Interviewer: The target is a two-component system response regulator from Bacteroidota, possibly just one domain of it.

Target sequence: MNMRLNNEICVLYVDDEPQNLTAFKANFRKIFTVITANNATEALSIINSDQVDVVITDHMMPDISGVDLLEKLKESHPYIGRILITGCNDINIVIEAINRCEVFRFLTKPWVKDDLTETIQASYQENLEKQNESLVATKLVETNQQLEFMLRQKLIS

The starting design is a 72-residue minibinder: HPAISYERIEAIFNRRAALARASGGHPKSDLADEVIAEIEAAEQRELTEEEELEIAQILVELMRALRRAERQ

Modelled complex:
């Protein structure tokens, strides 16, 4: 599978504060393809209709939490990078992100632009590698099944 | 100055991950909790929020590495 250029990497940022959405887009829209969502329902709609490579979400949201959103995405879209940003220092939230969501990373606010840029790129790369490993494994199984079928169809001679 | 080194956290994580594997399962949702609790017990004090978050960052990396190794 081919790695995308930075400006083709699609990042979805989810936060219930409009000012945070605006700030994220202003900082990253010239580096990545940026989509924003104000809540988890909007985020899921975008993920189902667009090709999103990395999701970054705040934890505190009114409909469902960032941890709950990322857990849903782990199940439904396992090759999307999952990053949590939190303003709280509650270690239990972080442990939940580790255990339930298998997050690539968590960050505390305020985030640093260069660090988040590198985190997004690394998350995309790791999931692309994971997806490529899975595709190769599937192709080997299919090829083996085709060879086994062909051998059974041929005469034992 | 971090009181708890990366190497110490990694050693505890690897040992507990191996114990979880030996008990017939892959690492479970409690592994991060277990590592943090073991460190607190060894230090005989409550860890600060900053220490807990630093350990958690390292645990995220170790869990990713463990999952990568299990795929291969």
């Amino acid at each position: 599978m081919n790695m995308r250029l930075n400006n083709e990497i699609c990042v979805l940022y989810v936060d219930d504060e409009p000012q945070n959405l605006t700030a994220f887009k202003a900082n990253f829209r010239k580096i990545f393809t940026v989509i924003t969502a104000n809540n988890a329902t909007e985020a899921l709609s975008i993920i189902n209709s667009d090709q999103v490579d990395v999701v970054i979400t705040d934890h505190m949201m009114p409909d469902i939490s960032g941890v709950d959103l990322l857990e849903k995405l782990k199940e439904s879209h396992p090759y999307i990078g999952r990053i949590l940003i939190t303003g709280c220092n509650d270690i239990n939230i972080v442990i939940e992100a580790i255990n339930r969501c298998e997050v690539f990373r968590f960050l505390t606010k305020p985030w640093v632009k260069d660090d988040l840029t590198e985190t997004i790129q690394a998350s995309y790369q790791e999931n692309l590698e994971k997806q490529n490993e899975s595709l190769v494994a599937t192709k080997l199984v299919e090829t083996n099944q085709q060879l086994e079928f062909m051998l059974r169809q041929k005469l034992i001679s | 100055h971090p009181a708890i080194s990366y190497e110490r956290i990694e050693a505890i994580f690897n040992r507990r991950a191996a114990l979880a594997r030996a008990s017939g399962g892959h690492p479970k949702s409690d592994l991060a909790d277990e590592v943090i609790a073991e460190i607190e017990a060894a230090e005989q004090r409550e860890l600060t929020e900053e220490e807990e978050l630093e350990i958690a960052q390292i645990l995220v990396e170790l869990m990713r590495a463990l999952r990568r190794a299990e795929r291969q």

Where does it sit?

Designer: Mainly its third helix lies across the target's hydrophobic I91, I95, I98 and F106, reaching toward the acidic E102, E126 and E133. Its second helix and the preceding loop meet target I95, I98 and N99. All structures and effects here are computed predictions, not measurements. Each step modifies the baseline, the best binder so far.

Interviewer: What happens with I36->L, A56->L, Q57->R and R64->N?

Designer: Predicted binding is stronger, making this the baseline. In the third helix, A56 packed only against target F106, while leucine also reaches I91, V94, I95 and I98. R57 stays against target F106 but loses glutamine's hydrogen bond to its backbone. N64 trades a salt bridge with target E126 for a hydrogen bond to the F104 backbone, and L36, in the second helix, contacts the target only lightly. Burying more hydrophobic surface at 56 plausibly helps, though no substitution is isolated.

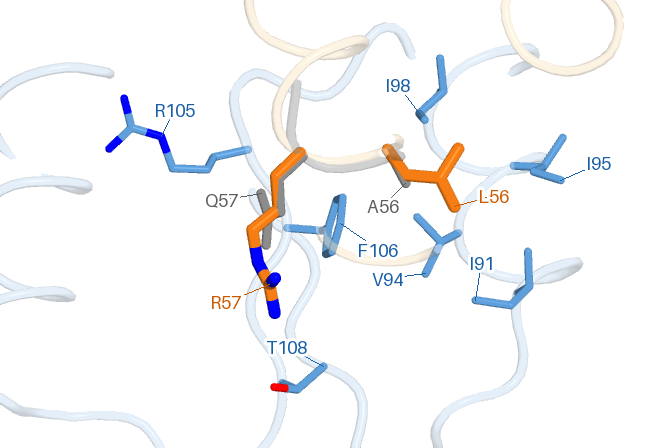
A56->L and Q57->R near target I91, V94, I95, I98 and F106, with old side chains gray, new ones orange and target residues blue. These views use one predicted model apiece and draw its polar contacts as dashes; the discussion ignores those that don't recur across predictions.

Interviewer: And E49->D with L56->R?

Designer: Predicted affinity falls sharply, and no reliable pose emerges. E49 rested against target N89, and L56 filled the hydrophobic patch. Burying arginine's charge there is the likelier problem.

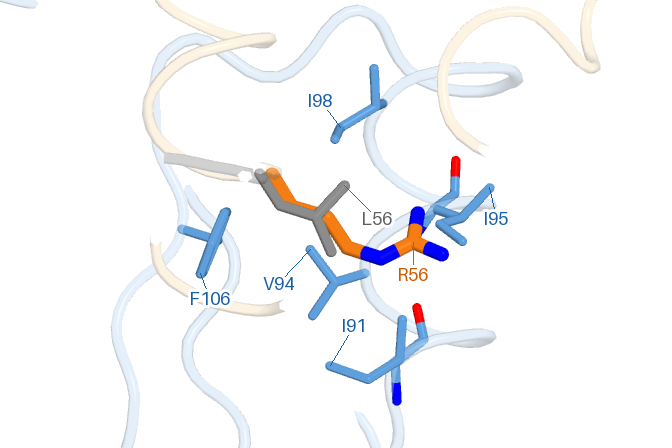
L56->R, laid onto the earlier pose, with target I91, V94, I95, I98 and F106.

Interviewer: What about V60->W and R71->W?

Designer: Predicted binding is much weaker, with the binder's placement uncertain. Tryptophan may be too bulky for valine's spot against target I98 and F106, and it cannot replace R71's salt bridges to target E126 and E133.

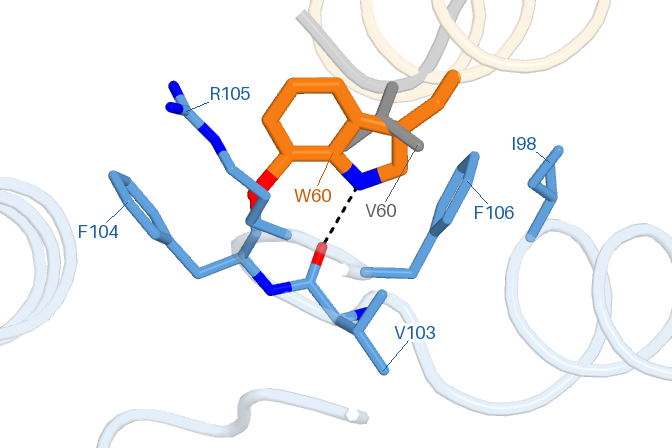
V60->W beside target I98, F104 and F106.

Interviewer: Suppose the substitutions are K28->G and A32->P.

Designer: Predicted affinity falls steeply, without a dependable pose. K28, in the loop, had no stable contact, and A32, early in the second helix, only grazed target I98 and N99. Those contacts don't explain the loss.

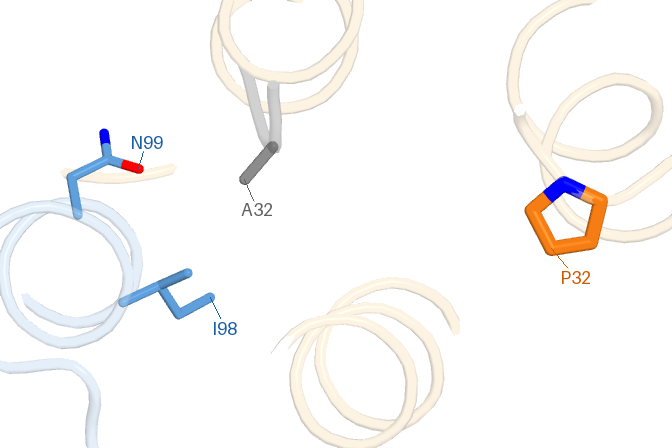
A32->P, superimposed on the earlier pose, near target I98 and N99.

Interviewer: How do R68->N and R71->H fare?

Designer: Predicted binding is weaker. Near the third helix's end, N68 hydrogen-bonds to target E126 and K130 in place of a salt bridge, and H71 holds no lasting contact. Losing positive charge opposite the glutamates probably costs more than the new bonds return.

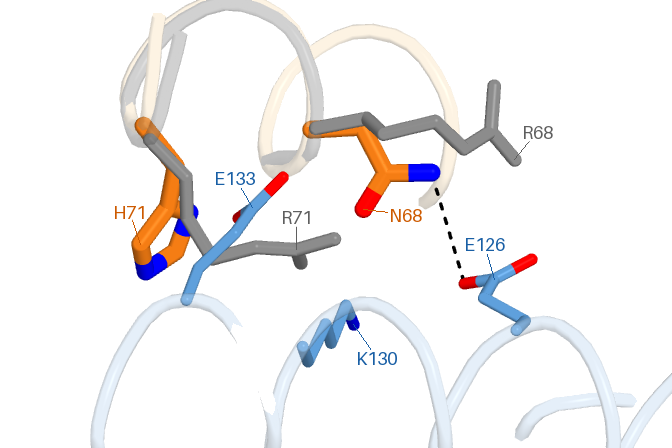
R68->N and R71->H opposite target E126, K130 and E133.

Interviewer: What follows from E52->D, R67->Y and R68->L?

Designer: A large fall in predicted affinity, and no trustworthy pose. E52 packed against target I91, while R67 and R68 paired with target E102 and E126. Neither tyrosine nor leucine can form those salt bridges, a likely contributor.

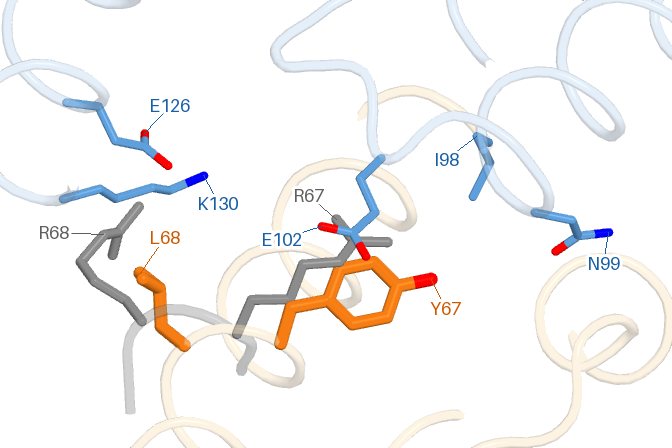
R67->Y and R68->L near target E102, E126 and K130.

Interviewer: And L36->I with R71->K?

Designer: Predicted affinity falls. I36 loses leucine's light contact with target I91 and I95. K71 keeps the charge but merely brushes target K130 and E133, without the salt bridges. Arginine's reach and broad charged tip may matter, although the reversal at 36 could contribute.

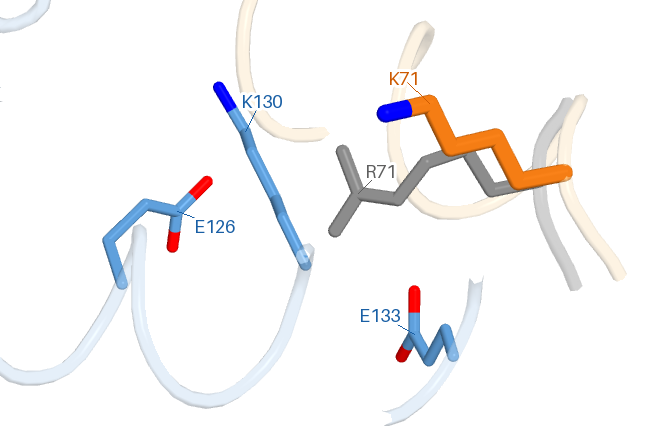
R71->K with target E126, K130 and E133.

Interviewer: Take V60->A, R68->H and R71->Q.

Designer: Predicted binding is far weaker. A60 keeps target I98 but no longer reaches F106, and neither H68 nor Q71 retains a salt bridge. Hydrophobic packing and charge pairing go together, so their shares are unclear.

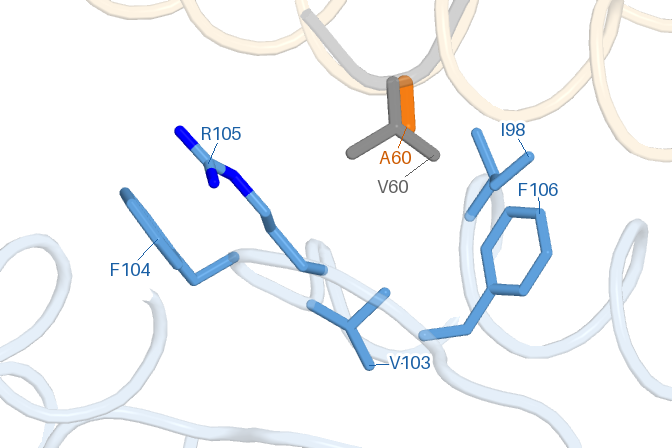
V60->A near target I98 and F106.

Interviewer: What do K28->G, S29->R and E49->P do?

Designer: Predicted affinity rises, and they carry forward. G28 sits lightly against target N99, and R29 keeps serine's hydrogen bond to it through the backbone. P49 skims target C88, N89 and I91. Binder D33 gains a hydrogen bond to N99, and L53 gains packing against C88 and T108, though L56 loses I91. Proline often suits the start of a helix and may help seat this one. Glycine at 28 is evidently tolerated here.

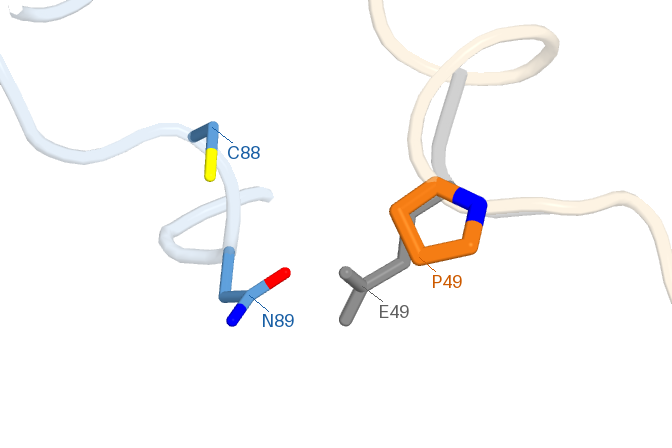
E49->P beside target C88 and N89.

Interviewer: How about E46->P and E52->K?

Designer: Predicted binding is stronger, so both join the baseline. Loop position 46 has no stable contact either way, and K52 packs against target I91 as glutamate did. Binder R68 adds packing against target E126. The contacts explain little, but a stiffer loop or a more favorable charge might help.

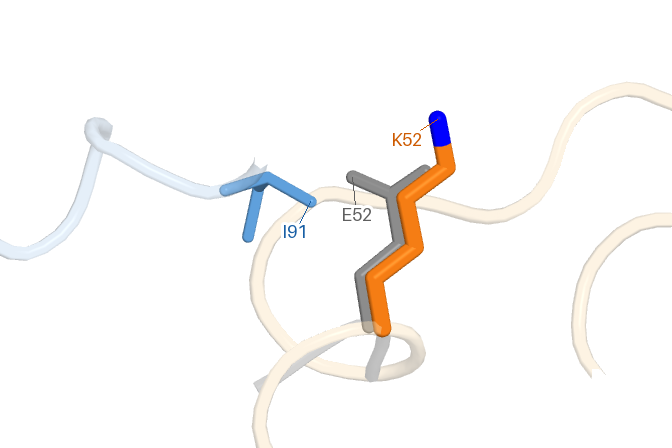
E52->K next to target I91.

Interviewer: And H1->S, D30->H and A32->P?

Designer: Predicted affinity is essentially unchanged, and the baseline stays. Position 1 remains out of contact, and loop position 30 still grazes target N99. P32 keeps target I98 but loses I95, while binder L56 exchanges I98 for I91. So proline at 32 can be accommodated, despite the earlier loss with it.

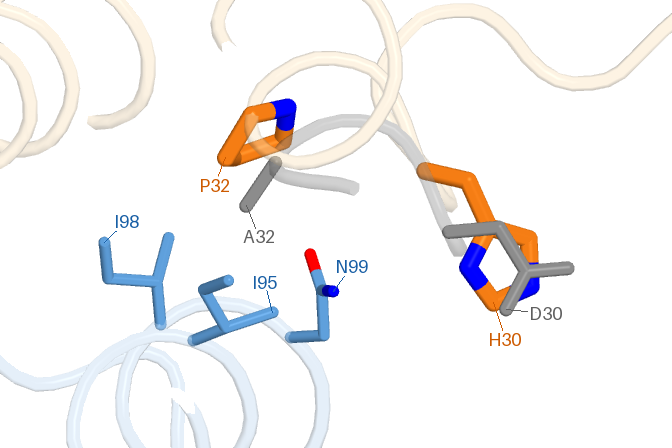
A32->P and D30->H near target I95, I98 and N99.

Interviewer: What comes of L56->F, E61->F, M63->S and R68->Y?

Designer: Much weaker predicted binding. F56 still covers the hydrophobic patch, but F61 gives up a salt bridge with target R105 and packs against N144, L147, E148 and L151. S63 loses methionine's contact with target I98, and Y68 rests on E129 instead of pairing with E126. The new aromatic contacts apparently cannot offset what is lost.

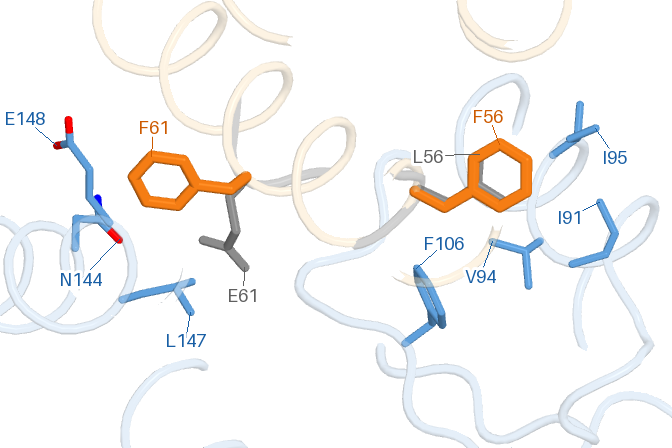
L56->F and E61->F, with the old binder laid onto the new pose, near target I91, F106, N144, L147 and E148.

Interviewer: Consider L53->M, N64->L and R67->V.

Designer: Predicted affinity falls. M53 keeps leucine's partners and adds target D90 and V94. However, L64 packs against target V103 and cannot hydrogen-bond to the F104 backbone, and V67 loses the E102 salt bridge. Those polar losses may outweigh the wider packing.

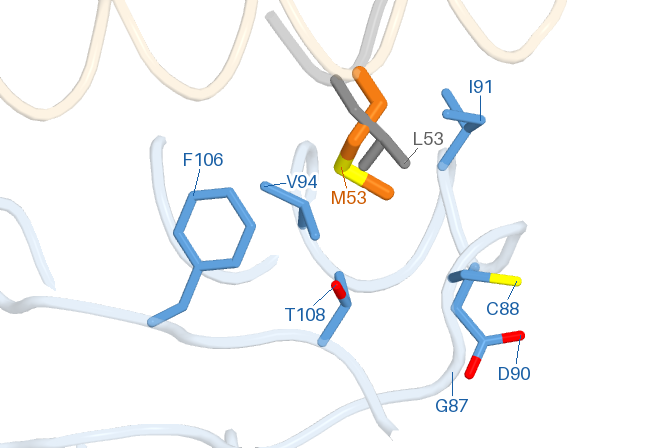
L53->M among target C88, D90, I91, V94, F106 and T108.

Interviewer: What about R8->E, D30->F, A41->R and N64->R?

Designer: Predicted binding holds about level, so none is kept. E8, F30 and R41 have no persistent target contact. R64 exchanges the backbone hydrogen bond for packing on target F104 and a salt bridge to E126, but lies near the positive R105. Binder R71 loses its own bridge to E126, so the effects may cancel.

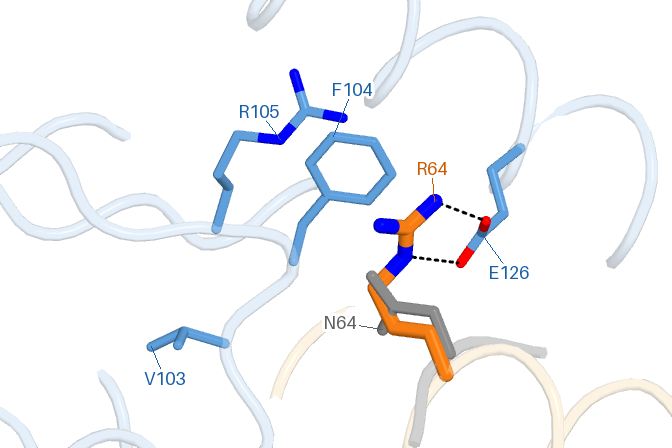
N64->R near target F104, R105 and E126.

Interviewer: And D30->S, L56->I and E61->D?

Designer: Predicted affinity falls a long way. S30 still grazes target N99, and D61 keeps the salt bridge to R105. I56 gains target I91 but loses I98, and binder L36 loses I95. Isoleucine branches nearer the backbone and may fit less well, while aspartate may destabilize the helix.

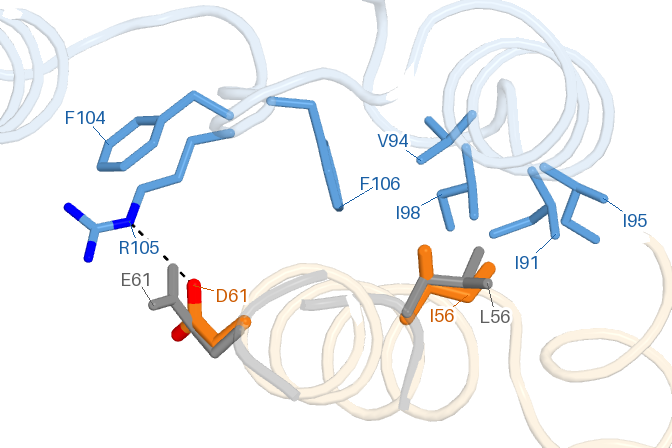
L56->I and E61->D with target I91, V94, I95, I98, R105 and F106.

Interviewer: How do D30->E, L31->V, L56->K and Q72->E turn out?

Designer: Predicted binding is far weaker, with no convincing placement. Positions 30 and 31 only brushed target N99, and terminal Q72 only brushed E133. Suspicion falls on K56, which, like arginine earlier, brings a charge to the hydrophobic patch.

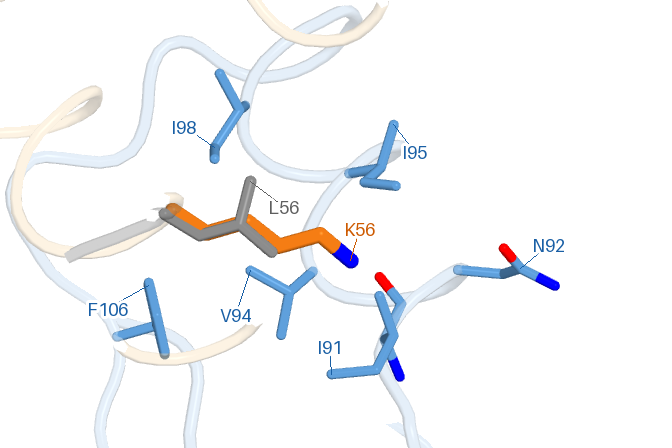
L56->K, overlaid on the earlier pose, with target V94, I95, I98 and F106.

Interviewer: What is the effect of R67->G and R71->H?

Designer: Predicted affinity falls. The salt bridges from these positions to target E102, E126 and E133 disappear, leaving faint contact with K130. Binder E61 also loses its pairing with target R105. This again suggests that the acidic region favors arginines.

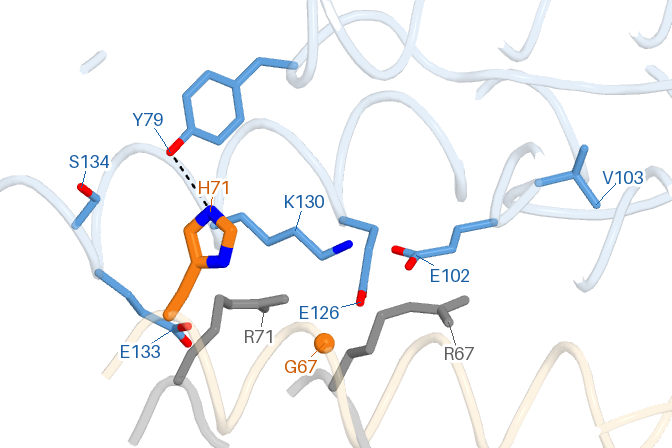
R67->G and R71->H near target E102, E126, K130 and E133.

Interviewer: And L31->F with M63->L?

Designer: Predicted binding is stronger, and this becomes the baseline. F31, in the second helix, grazes target N99 as leucine did, and L63 touches target I98 less than methionine did. Binder A32 gains a backbone hydrogen bond to N99, and N64 gains packing against F104. The benefit may be indirect, through how the helices settle.

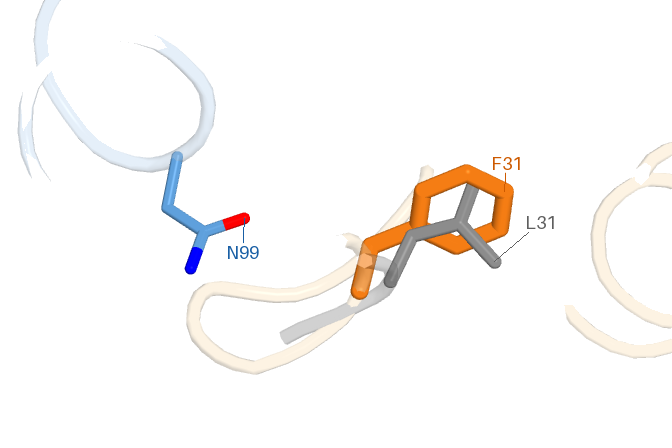
L31->F beside target N99.

Interviewer: What happens with L56->V and R67->K?

Designer: There is a large fall in predicted affinity. K67 keeps the salt bridge to target E102 but not arginine's packing. V56 gains target I91 and loses I95, and binder A32 loses I98. Valine may be too short for the patch, though either substitution could be responsible.

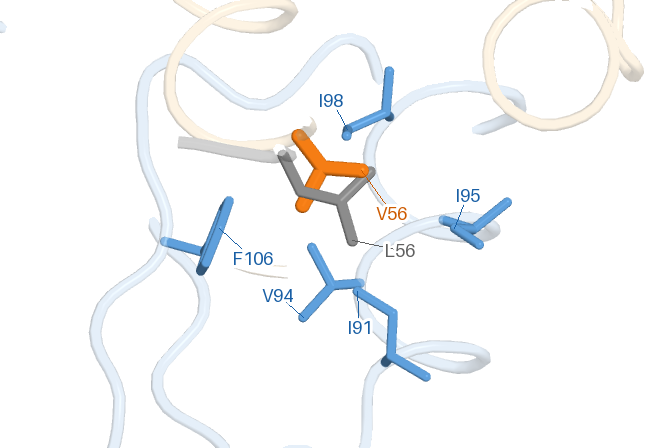
L56->V among target I91, V94, I95, I98 and F106.

Interviewer: Which design comes out best overall?

Designer: The baseline reached with L31->F and M63->L. It has a confidently modelled interface and far stronger predicted binding than the start.

Its sequence is: HPAISYERIEAIFNRRAALARASGGHPGRDFADEVLAEIEAAEQRPLTPEEKLEILRILVELLNALRRAERQ

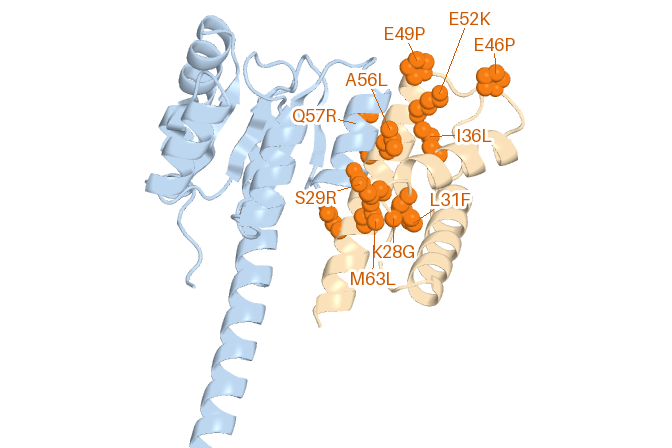
The final complex, with the target pale blue, the binder pale orange and side chains that differ from the start as orange spheres.

Interviewer: So what does this target want from a binder?

Designer: The predictions favor a closely fitted hydrophobic center. Binder L56 covers target V94, I95, I98 and F106, flanked by L53 and V60, with A32 and L36 adding packing from the second helix. K52 lies against target I91, and R57 against F106 with a hydrogen bond to T108.

Around that center, they favor polar partners. Binder arginines at 67, 68 and 71 meet target E102, E126 and E133, while E61 pairs with target R105. The backbones of binder 29 and 32 and the aspartate at 33 hydrogen-bond to target N99. At 64, asparagine bonds to the target F104 backbone, though arginine also appears workable. Prolines at 46 and 49, F31 and L63 accompany gains that may be indirect.

They argue against charge at 56, or replacing its leucine with isoleucine, valine or phenylalanine. They also disfavor a much larger or smaller side chain at 60 and giving up the arginines at 67, 68 and 71, even for lysine at 67 or 71. Because every step combines substitutions, these recurring patterns are firmer guides than any single result.